Designing a nanobody against the endonuclease VapC

The target is the bacterial tRNA(fMet)-specific endonuclease VapC.

Target sequence: MTRTYMLDTSICSFIMREQPEAVLKRLEQAVLRRQRIVVSAITYAEMRFGSTGKKASPRHARLVDAFFRRLDAVLPWDQAAVDAITEIRSALFAVGTPIGPNETAIAGHAIAAGAVLVTNNTREFERVPGLKLEDWVK

Starting nanobody, numbered sequentially rather than by an antibody scheme: EVKLVESGGGLVQPGGSLRLSCAASGFISSIASLGWYRQTPGKQRDLVADIKPRGKTNYGDSVKGRFTISRDNTKNTVYLQMNSLKPEDTAVYYCAAISWRNLGPAYWGQGTQVTVSS

Modelled complex:
């Protein structure tokens, strides 16, 4: 059974910095097992914007480009993602435990994609019903 | 260590075809993709094509539509089918393994010469 892992921005940064080692080892195991490694278009937008401004170094831009070439996909912002995000926002509002807007969007995208969200921010994301999480930093 | 062994290079007329093979062995757990680079004298090695374990491919602009990369995961072998060859495709072709731990290729084969000439 092929599993899909969606990486958040922090995990992507750890991979590019090559630390902590635990993240790299878990990623390498997933790749060896031919698991699918993706990011949300939201994460792509954040990292791409950071690499194209006047303040970005050419080396940083090359690292970001090289990183995205290694991914299986950048998942598009489609209707299924939007619907899932809307349901999550409503559910979290109803119980008075909202999370940040970017976190809500990434969580909804992971659910819509049937992906396990890889993050080291488990405190916030564990409040999202139906979201599968892994923390590769441990 | 990853070890890469290329084969299949040679001399071919313009418009012809060649098929390159690269057998990978060793510890490949850190490898994000396998692929082919080429180099002409005095220039840097340029990406020709690479392929991920799940089959997603990536091609250099000058070879799109003419070259096809494929992978046999049971043999850890990648293939480059080169069709409609042109004199500008003349180069040493290197198999490369791209790691998640490095910017660009981490391991290289010894190279195989491809010459496209009348």
């Amino acid at each position: 059974m092929t599993r899909t892992y969606m990486l958040d921005t922090s995990i992507c940064s750890f991979i590019m910095r090559e630390q902590p080692e635990a993240v790299l080892k878990r990623l390498e195991q997933a790749v060896l097992r031919r698991q699918r490694i993706v990011v949300s278009a939201i994460t792509y937008a954040e990292m791409r914007f950071g690499s194209t401004g006047k303040k970005a170094s050419p080396r940083h831009a090359r690292l970001v480009d090289a990183f995205f070439r290694r991914l299986d996909a950048v998942l598009p912002w489609d209707q299924a993602a939007v619907d899932a995000i809307t349901e999550i926002r409503s559910a979290l509002f109803a119980v008075g435990t909202p999370i940040g807007p970017n976190e809500t969007a990434i969580a909804g995208h992971a659910i819509a994609a049937g992906a396990v969200l890889v993050t080291n921010n488990t405190r916030e994301f564990e409040r999202v019903p139906g979201l599968k999480l892994e923390d590769w930093v441990k | 260590e990853v070890k890469l062994v290329e084969s299949g290079g040679g001399l071919v007329q313009p418009g012809g075809s060649l098929r390159l093979s690269c057998a990978a062995s060793g510890f490949i757990s850190s490898i994000a993709s396998l692929g082919w680079y080429r180099q002409t004298p005095g220039k840097q090695r340029d990406l020709v094509a690479d392929i991920k374990p799940r089959g997603k491919t990536n091609y250099g602009d000058s070879v799109k539509g003419r070259f096809t990369i494929s992978r046999d995961n049971t043999k850890n072998t990648v293939y480059l089918q080169m069709n409609s060859l042109k004199p500008e495709d003349t180069a040493v072709y290197y198999c490369a393994a791209i790691s998640w731990r490095n910017l660009g290729p981490a391991y290289w084969g010894q190279g195989t010469q491809v010459t496209v000439s009348s």

Every gain, loss and unchanged result below, like every structure, is a computed estimate rather than a measurement.

Q: Each round edits the best binder so far, called the reference. What happens when the starting design has Pro105 in CDR3 changed to Asn?

A: The variant outperforms the start in silico and becomes the reference. Pro105 has no lasting target contact, and Asn105 only grazes target Arg70. Elsewhere, binder Ile98 now meets that arginine and binder Lys52 gains a hydrogen bond to the backbone of target Leu71, so removing the rigid proline may help indirectly.

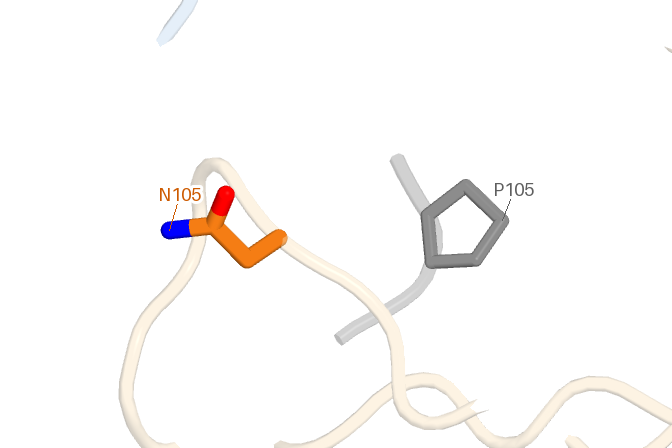
Pro105 to Asn is overlaid on the new pose, old side chain gray and new orange, with no target residue (blue in other close-ups) near enough to draw. These views use one predicted model apiece and draw its polar contacts as dashes; some don't hold up in repeat predictions, and the text doesn't count them.

Q: How do Arg101 to Asn and Asn102 to Tyr, both in CDR3, fare?

A: They are predicted to be very harmful and are dropped. In the reference, Arg101 forms salt bridges with target Glu21 and Glu28, while the backbone of Asn102 hydrogen-bonds to target Glu18. The variant cannot be placed reliably, so lost charge pairing is only a plausible cause.

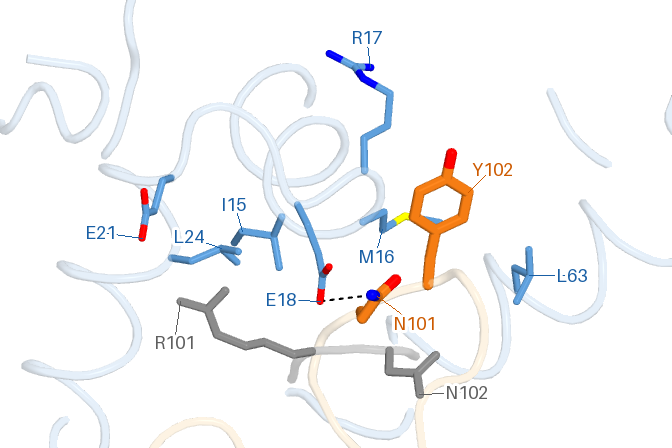
Arg101 to Asn and Asn102 to Tyr appear with target residues including Glu18, Glu21 and Leu24.

Q: What about Ser30 to His in CDR1 with Arg54 to Asp in CDR2?

A: This pair underperforms badly in silico and is discarded. Ser30 normally rests against target Glu28, and Arg54 bonds to the backbone of target Arg34 and pairs with target Asp72. An aspartate could repel Asp72, but there is no trustworthy model of the new complex to check.

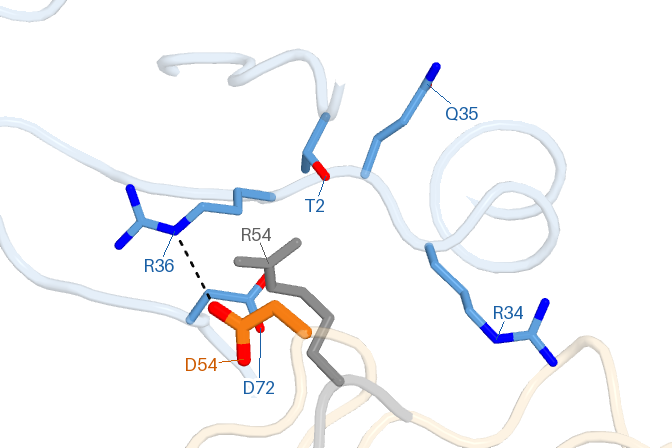
Arg54 to Asp is shown near target Arg34, Arg36 and Asp72.

Q: Does Ala32 to Thr in CDR1 make a difference?

A: It is predicted to be harmless but no better, so the reference stands. Both side chains lie against target Arg70, suggesting room for a slightly larger residue. Contacts elsewhere come and go without net effect.

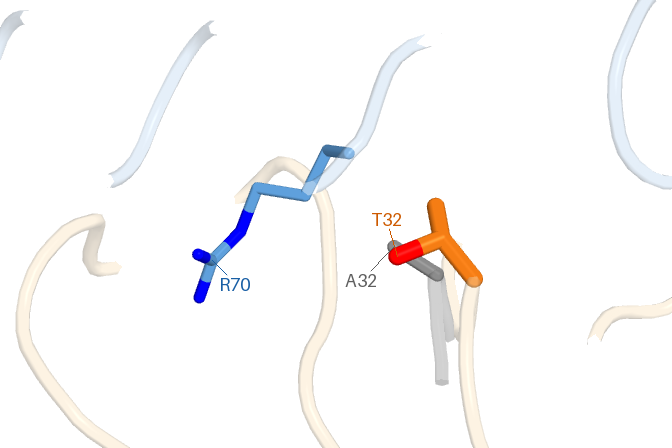
Ala32 to Thr is drawn beside target Arg70.

Q: What does Pro53 to Val in CDR2 do?

A: It performs about like the reference in silico and is not adopted in this round. Pro53 sits against target Val31, whereas the similarly small, nonpolar valine only brushes target Val31 and Arg34.

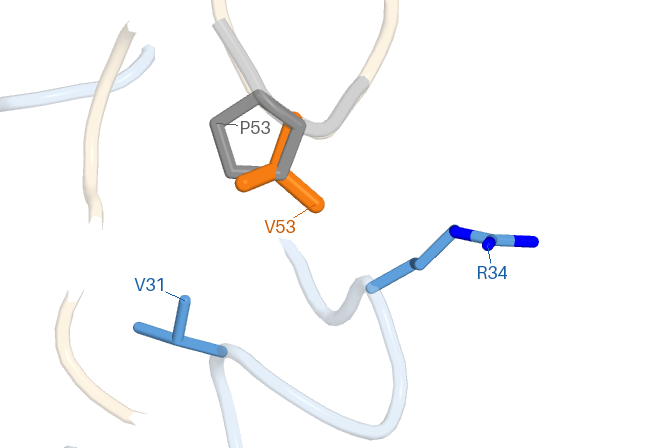
Pro53 to Val appears with target Val31 and Arg34.

Q: What follows from Ile98 to Met and Arg101 to Lys in CDR3?

A: Together they are predicted to be harmless, without benefit, and neither is kept. Met98 touches target Arg70 as isoleucine does. Lys101 keeps the positive charge but loses the salt bridges, only skimming target Glu18 and Glu28. The contacts do not explain why that loss is tolerated.

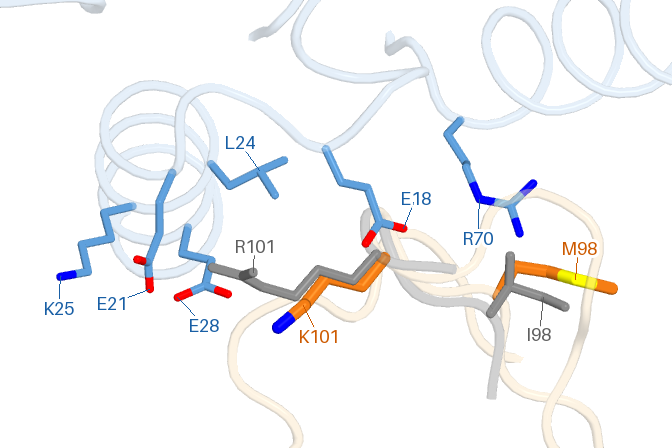
Arg101 to Lys and Ile98 to Met are shown with target Glu18, Glu21, Glu28 and Arg70.

Q: How does CDR2 respond to Lys52 to Gln with Arg54 to Asp?

A: The variant underperforms in silico and is set aside. Gln52 keeps a hydrogen bond to the backbone of target Arg69 and trades the one to target Leu71 for one to target Arg70. Asp54 loses the arginine's contacts and puts a negative charge near target Asp72, a likely cost, though the edits are not separated.

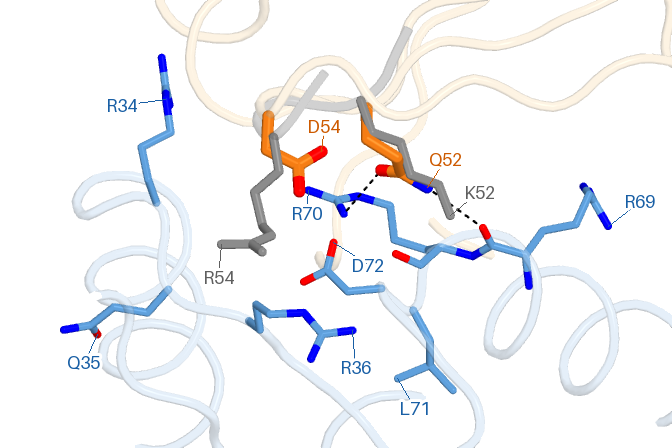
Arg54 to Asp and Lys52 to Gln appear among target Arg34, Arg69, Arg70 and Asp72.

Q: What if Arg54 to Gln in CDR2 accompanies Arg101 to Val in CDR3?

A: The combination is predicted to be severely harmful, and the reference stays. Neutral side chains cannot replace the salt bridges from Arg54 to target Asp72 or from Arg101 to target Glu21 and Glu28. That may be why no dependable binding arrangement emerges.

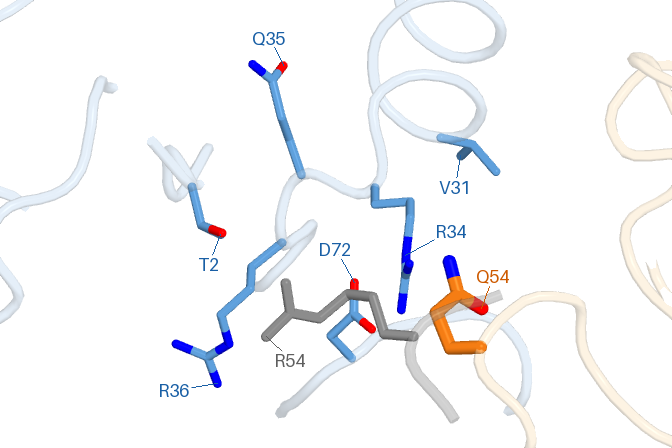
Arg54 to Gln is drawn with target Arg34, Arg36 and Asp72.

Q: What comes of Lys52 to Thr in CDR2 with Ala106 to Pro in CDR3?

A: This design outperforms the reference by a wide margin in silico and replaces it. Thr52 gives up lysine's hydrogen bonds to the backbone of target Arg69 and Leu71 and settles against target Arg70. That arginine gains a hydrogen bond with binder Ser33 and a salt bridge with binder Asp50, perhaps because a short, neutral neighbor suits it better than a long, positive one. Neither residue at binder position 106 keeps contact with the target, but proline could shape the loop, so the credit belongs to the pair.

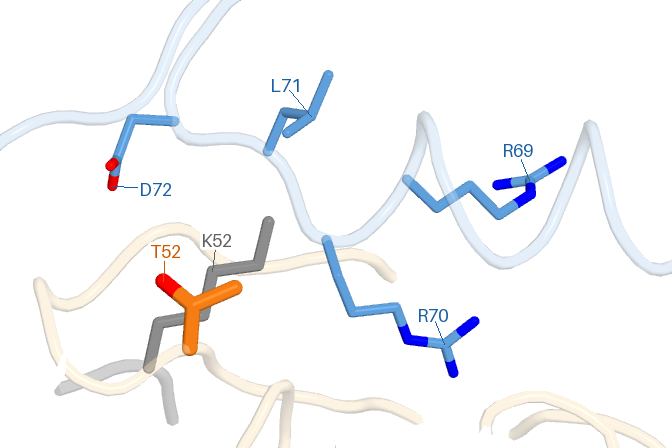
Lys52 to Thr is shown beside target Arg69, Arg70, Leu71 and Asp72.

Q: On this reference, how does Arg101 to Lys in CDR3 do alone?

A: It underperforms in silico, so arginine remains. Lysine retains the salt bridge to target Glu21 and the contact with target Leu24 but loses target Glu28. Arginine's broad charged tip seems better able to span the glutamates, although the same edit was tolerated alongside Met98 in an earlier reference.

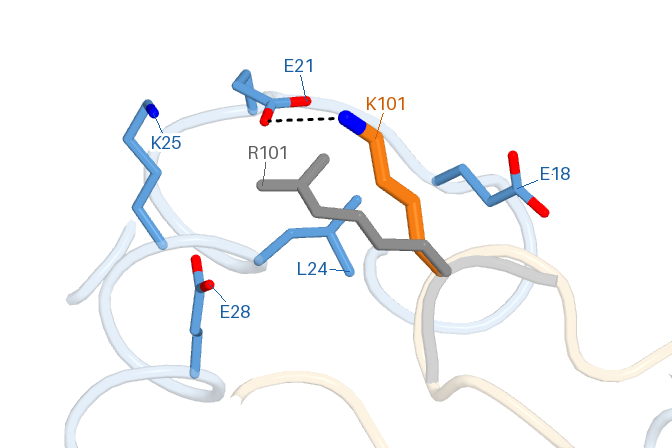
Arg101 to Lys appears with target Glu21, Leu24 and Glu28.

Q: What is the effect of Ser29 to Arg in CDR1 with Ile98 to Thr in CDR3?

A: The result is level with the reference in silico, and both edits are left behind. Arg29 replaces a hydrogen bond to target Glu28 with a salt bridge, and Thr98 turns a faint contact with target Arg70 into a hydrogen bond. These polar bonds may only repay the cost of displacing water.

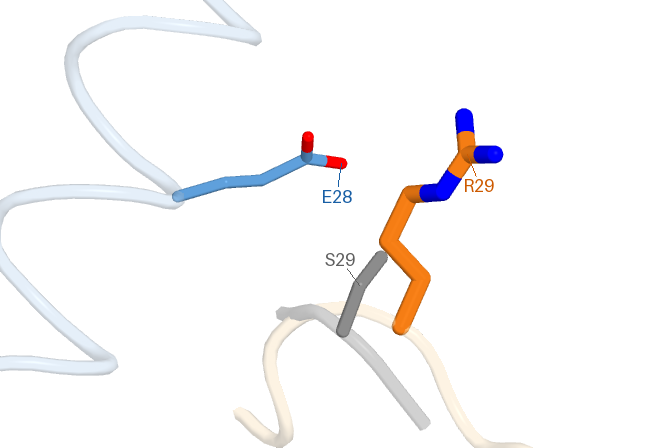
Ser29 to Arg is drawn next to target Glu28.

Q: How do Arg54 to Asn and Lys56 to Ser in CDR2 turn out?

A: They are predicted to be strongly harmful and are rejected. Asn54 hydrogen-bonds to target Asp72 and the backbone of target Gln35, but the salt bridge is gone. Ser56 loses lysine's bonds to the backbone of target Arg69 and Leu71 and hardly reaches Asp72. Length and positive charge probably matter here.

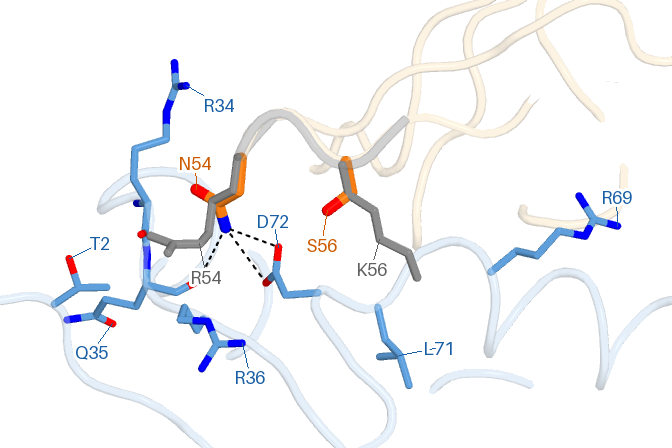
Arg54 to Asn and Lys56 to Ser are shown with target Gln35, Arg69, Leu71 and Asp72.

Q: Does anything change with Ser30 to Ala in CDR1 and Ile98 to Val in CDR3?

A: Little does: the pair is predicted to be harmless and is not carried forward. Ala30 still leans on target Glu28, and Val98 sits against target Arg70, which isoleucine only grazes. Neither the serine hydroxyl nor isoleucine's extra carbon appears essential.

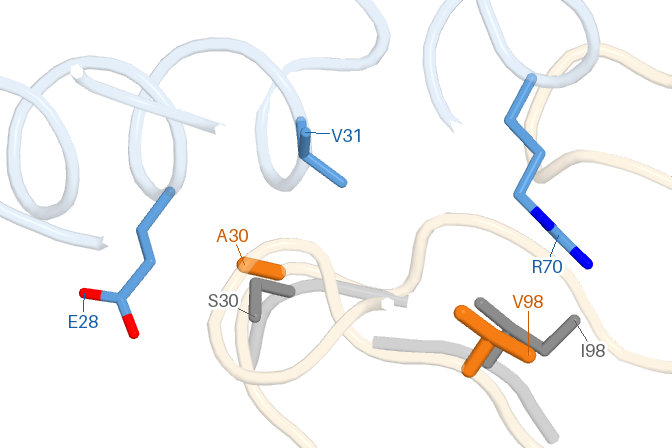
Ser30 to Ala and Ile98 to Val appear with target Glu28, Val31 and Arg70.

Q: What happens when Pro53 to Val in CDR2 joins Gly104 to Leu in CDR3?

A: The pair is predicted to be helpful, and both edits enter the reference. Position 53 shifts its contact from target Arg34 to target Val31. Gly104 scarcely reaches target Leu63, whereas leucine lies along a target helix against Arg59, Arg62 and Leu63. Since Val53 alone made no difference on an earlier reference, the added nonpolar contact from Leu104 is the likelier cause.

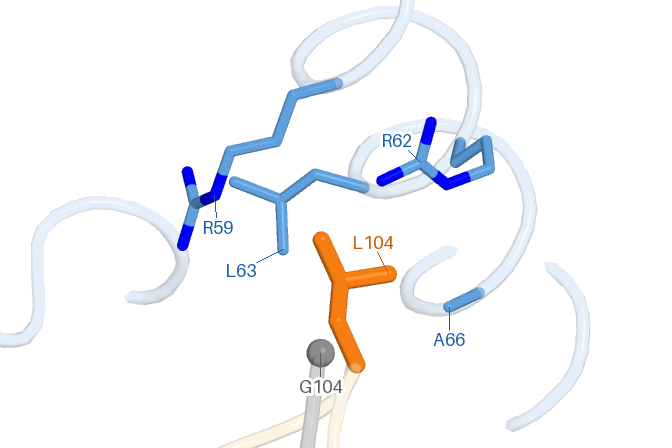
Gly104 to Leu is drawn with target Arg59, Arg62, Leu63 and Ala66.

Q: Next door in CDR3, how does Leu103 to Phe fare?

A: It underperforms in silico, and leucine is retained. Phenylalanine keeps the contacts with target Leu63 and Phe67 and adds target Ala66, while binder Arg101 fits less closely against target Glu28. The larger ring may nudge the loop out of position.

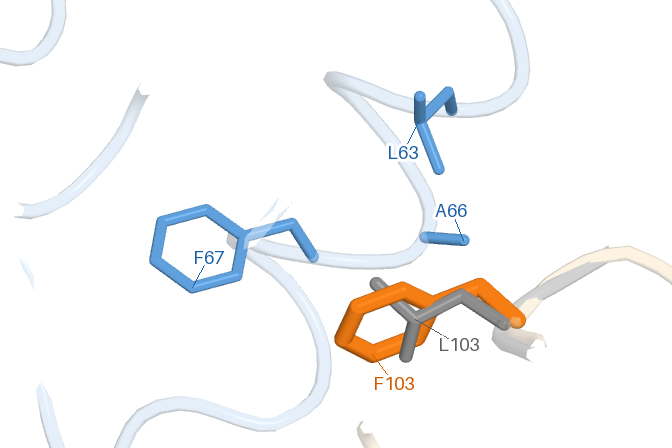
Leu103 to Phe appears beside target Leu63, Ala66 and Phe67.

Q: What about Ala32 to Tyr in CDR1 with Arg54 to Val in CDR2?

A: The variant greatly underperforms in silico and is not kept. Tyr32 loses alanine's contact with target Arg70, possibly through excess bulk, and binder Thr52 loses it too. Val54 still touches target Arg34 but can neither bond to its backbone nor pair with target Asp72. Either edit could be responsible.

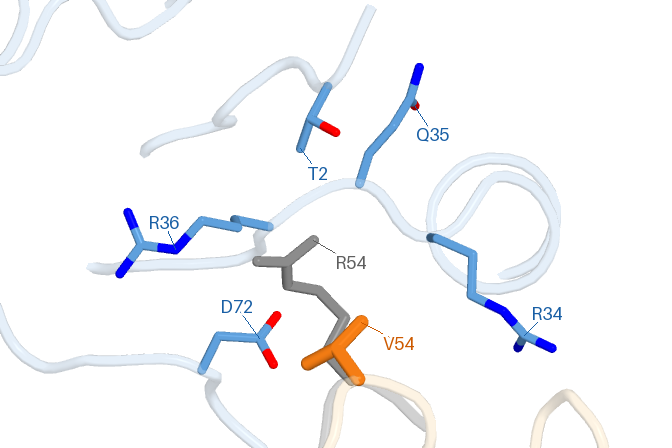
Arg54 to Val is shown near target Arg34, Arg36 and Asp72.

Q: What does Arg101 to Leu in CDR3 do by itself?

A: It is predicted to be highly harmful, leaving the reference unchanged. Leucine preserves the contact with target Leu24 but forfeits the salt bridges to target Glu21 and Glu28. Given the milder results with lysine, positive charge looks like the main requirement here.

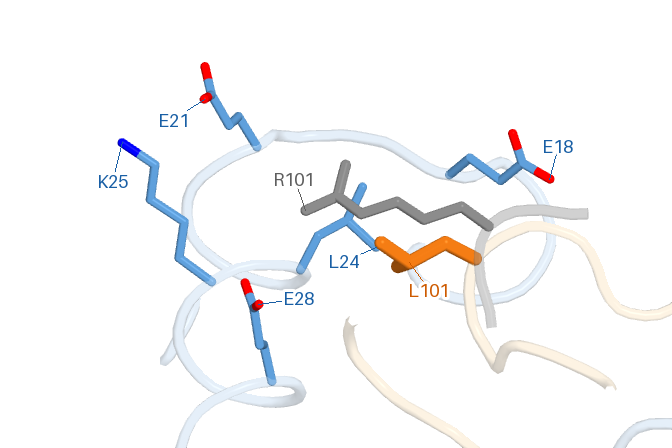
Arg101 to Leu is drawn with target Glu21, Leu24 and Glu28.

The best design overall carries Lys52 to Thr, Pro53 to Val, Gly104 to Leu, Pro105 to Asn and Ala106 to Pro. It far outperforms the start in silico, and its interface is modelled with confidence.

Final sequence: EVKLVESGGGLVQPGGSLRLSCAASGFISSIASLGWYRQTPGKQRDLVADITVRGKTNYGDSVKGRFTISRDNTKNTVYLQMNSLKPEDTAVYYCAAISWRNLLNPYWGQGTQVTVSS

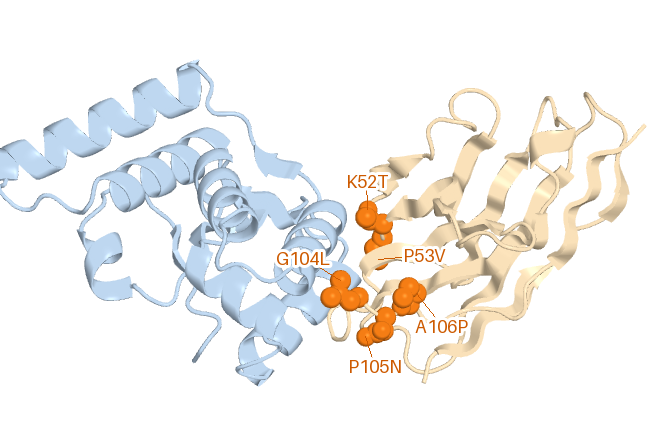
The whole final complex shows the target in pale blue and the binder in pale orange, with side chains that differ from the start as orange spheres.

For VapC, the predictions favor arginine at binder position 101, spanning target Glu21 and Glu28. They also favor long, positive side chains at binder positions 54 and 56, reaching target Asp72 and nearby backbone, though those positions were only edited in pairs. Around target Arg70, the preferred binder arrangement is a small residue at 32, with Ser33, Asp50 and Thr52, the last introduced together with Pro106. Asn is preferred to Pro at binder position 105.

The modelled nonpolar contact comes largely from binder Trp100, never edited, against target Leu27, Val31 and Phe67, and from leucines at binder positions 103 and 104 around target Leu63. Binder position 98 accepts several side chains without a gain. The predictions argue against removing the positive charge at 101, shortening or neutralizing the 54 and 56 pair, putting an acid at 54, and placing a bulky ring at 103 or, less certainly, at 32.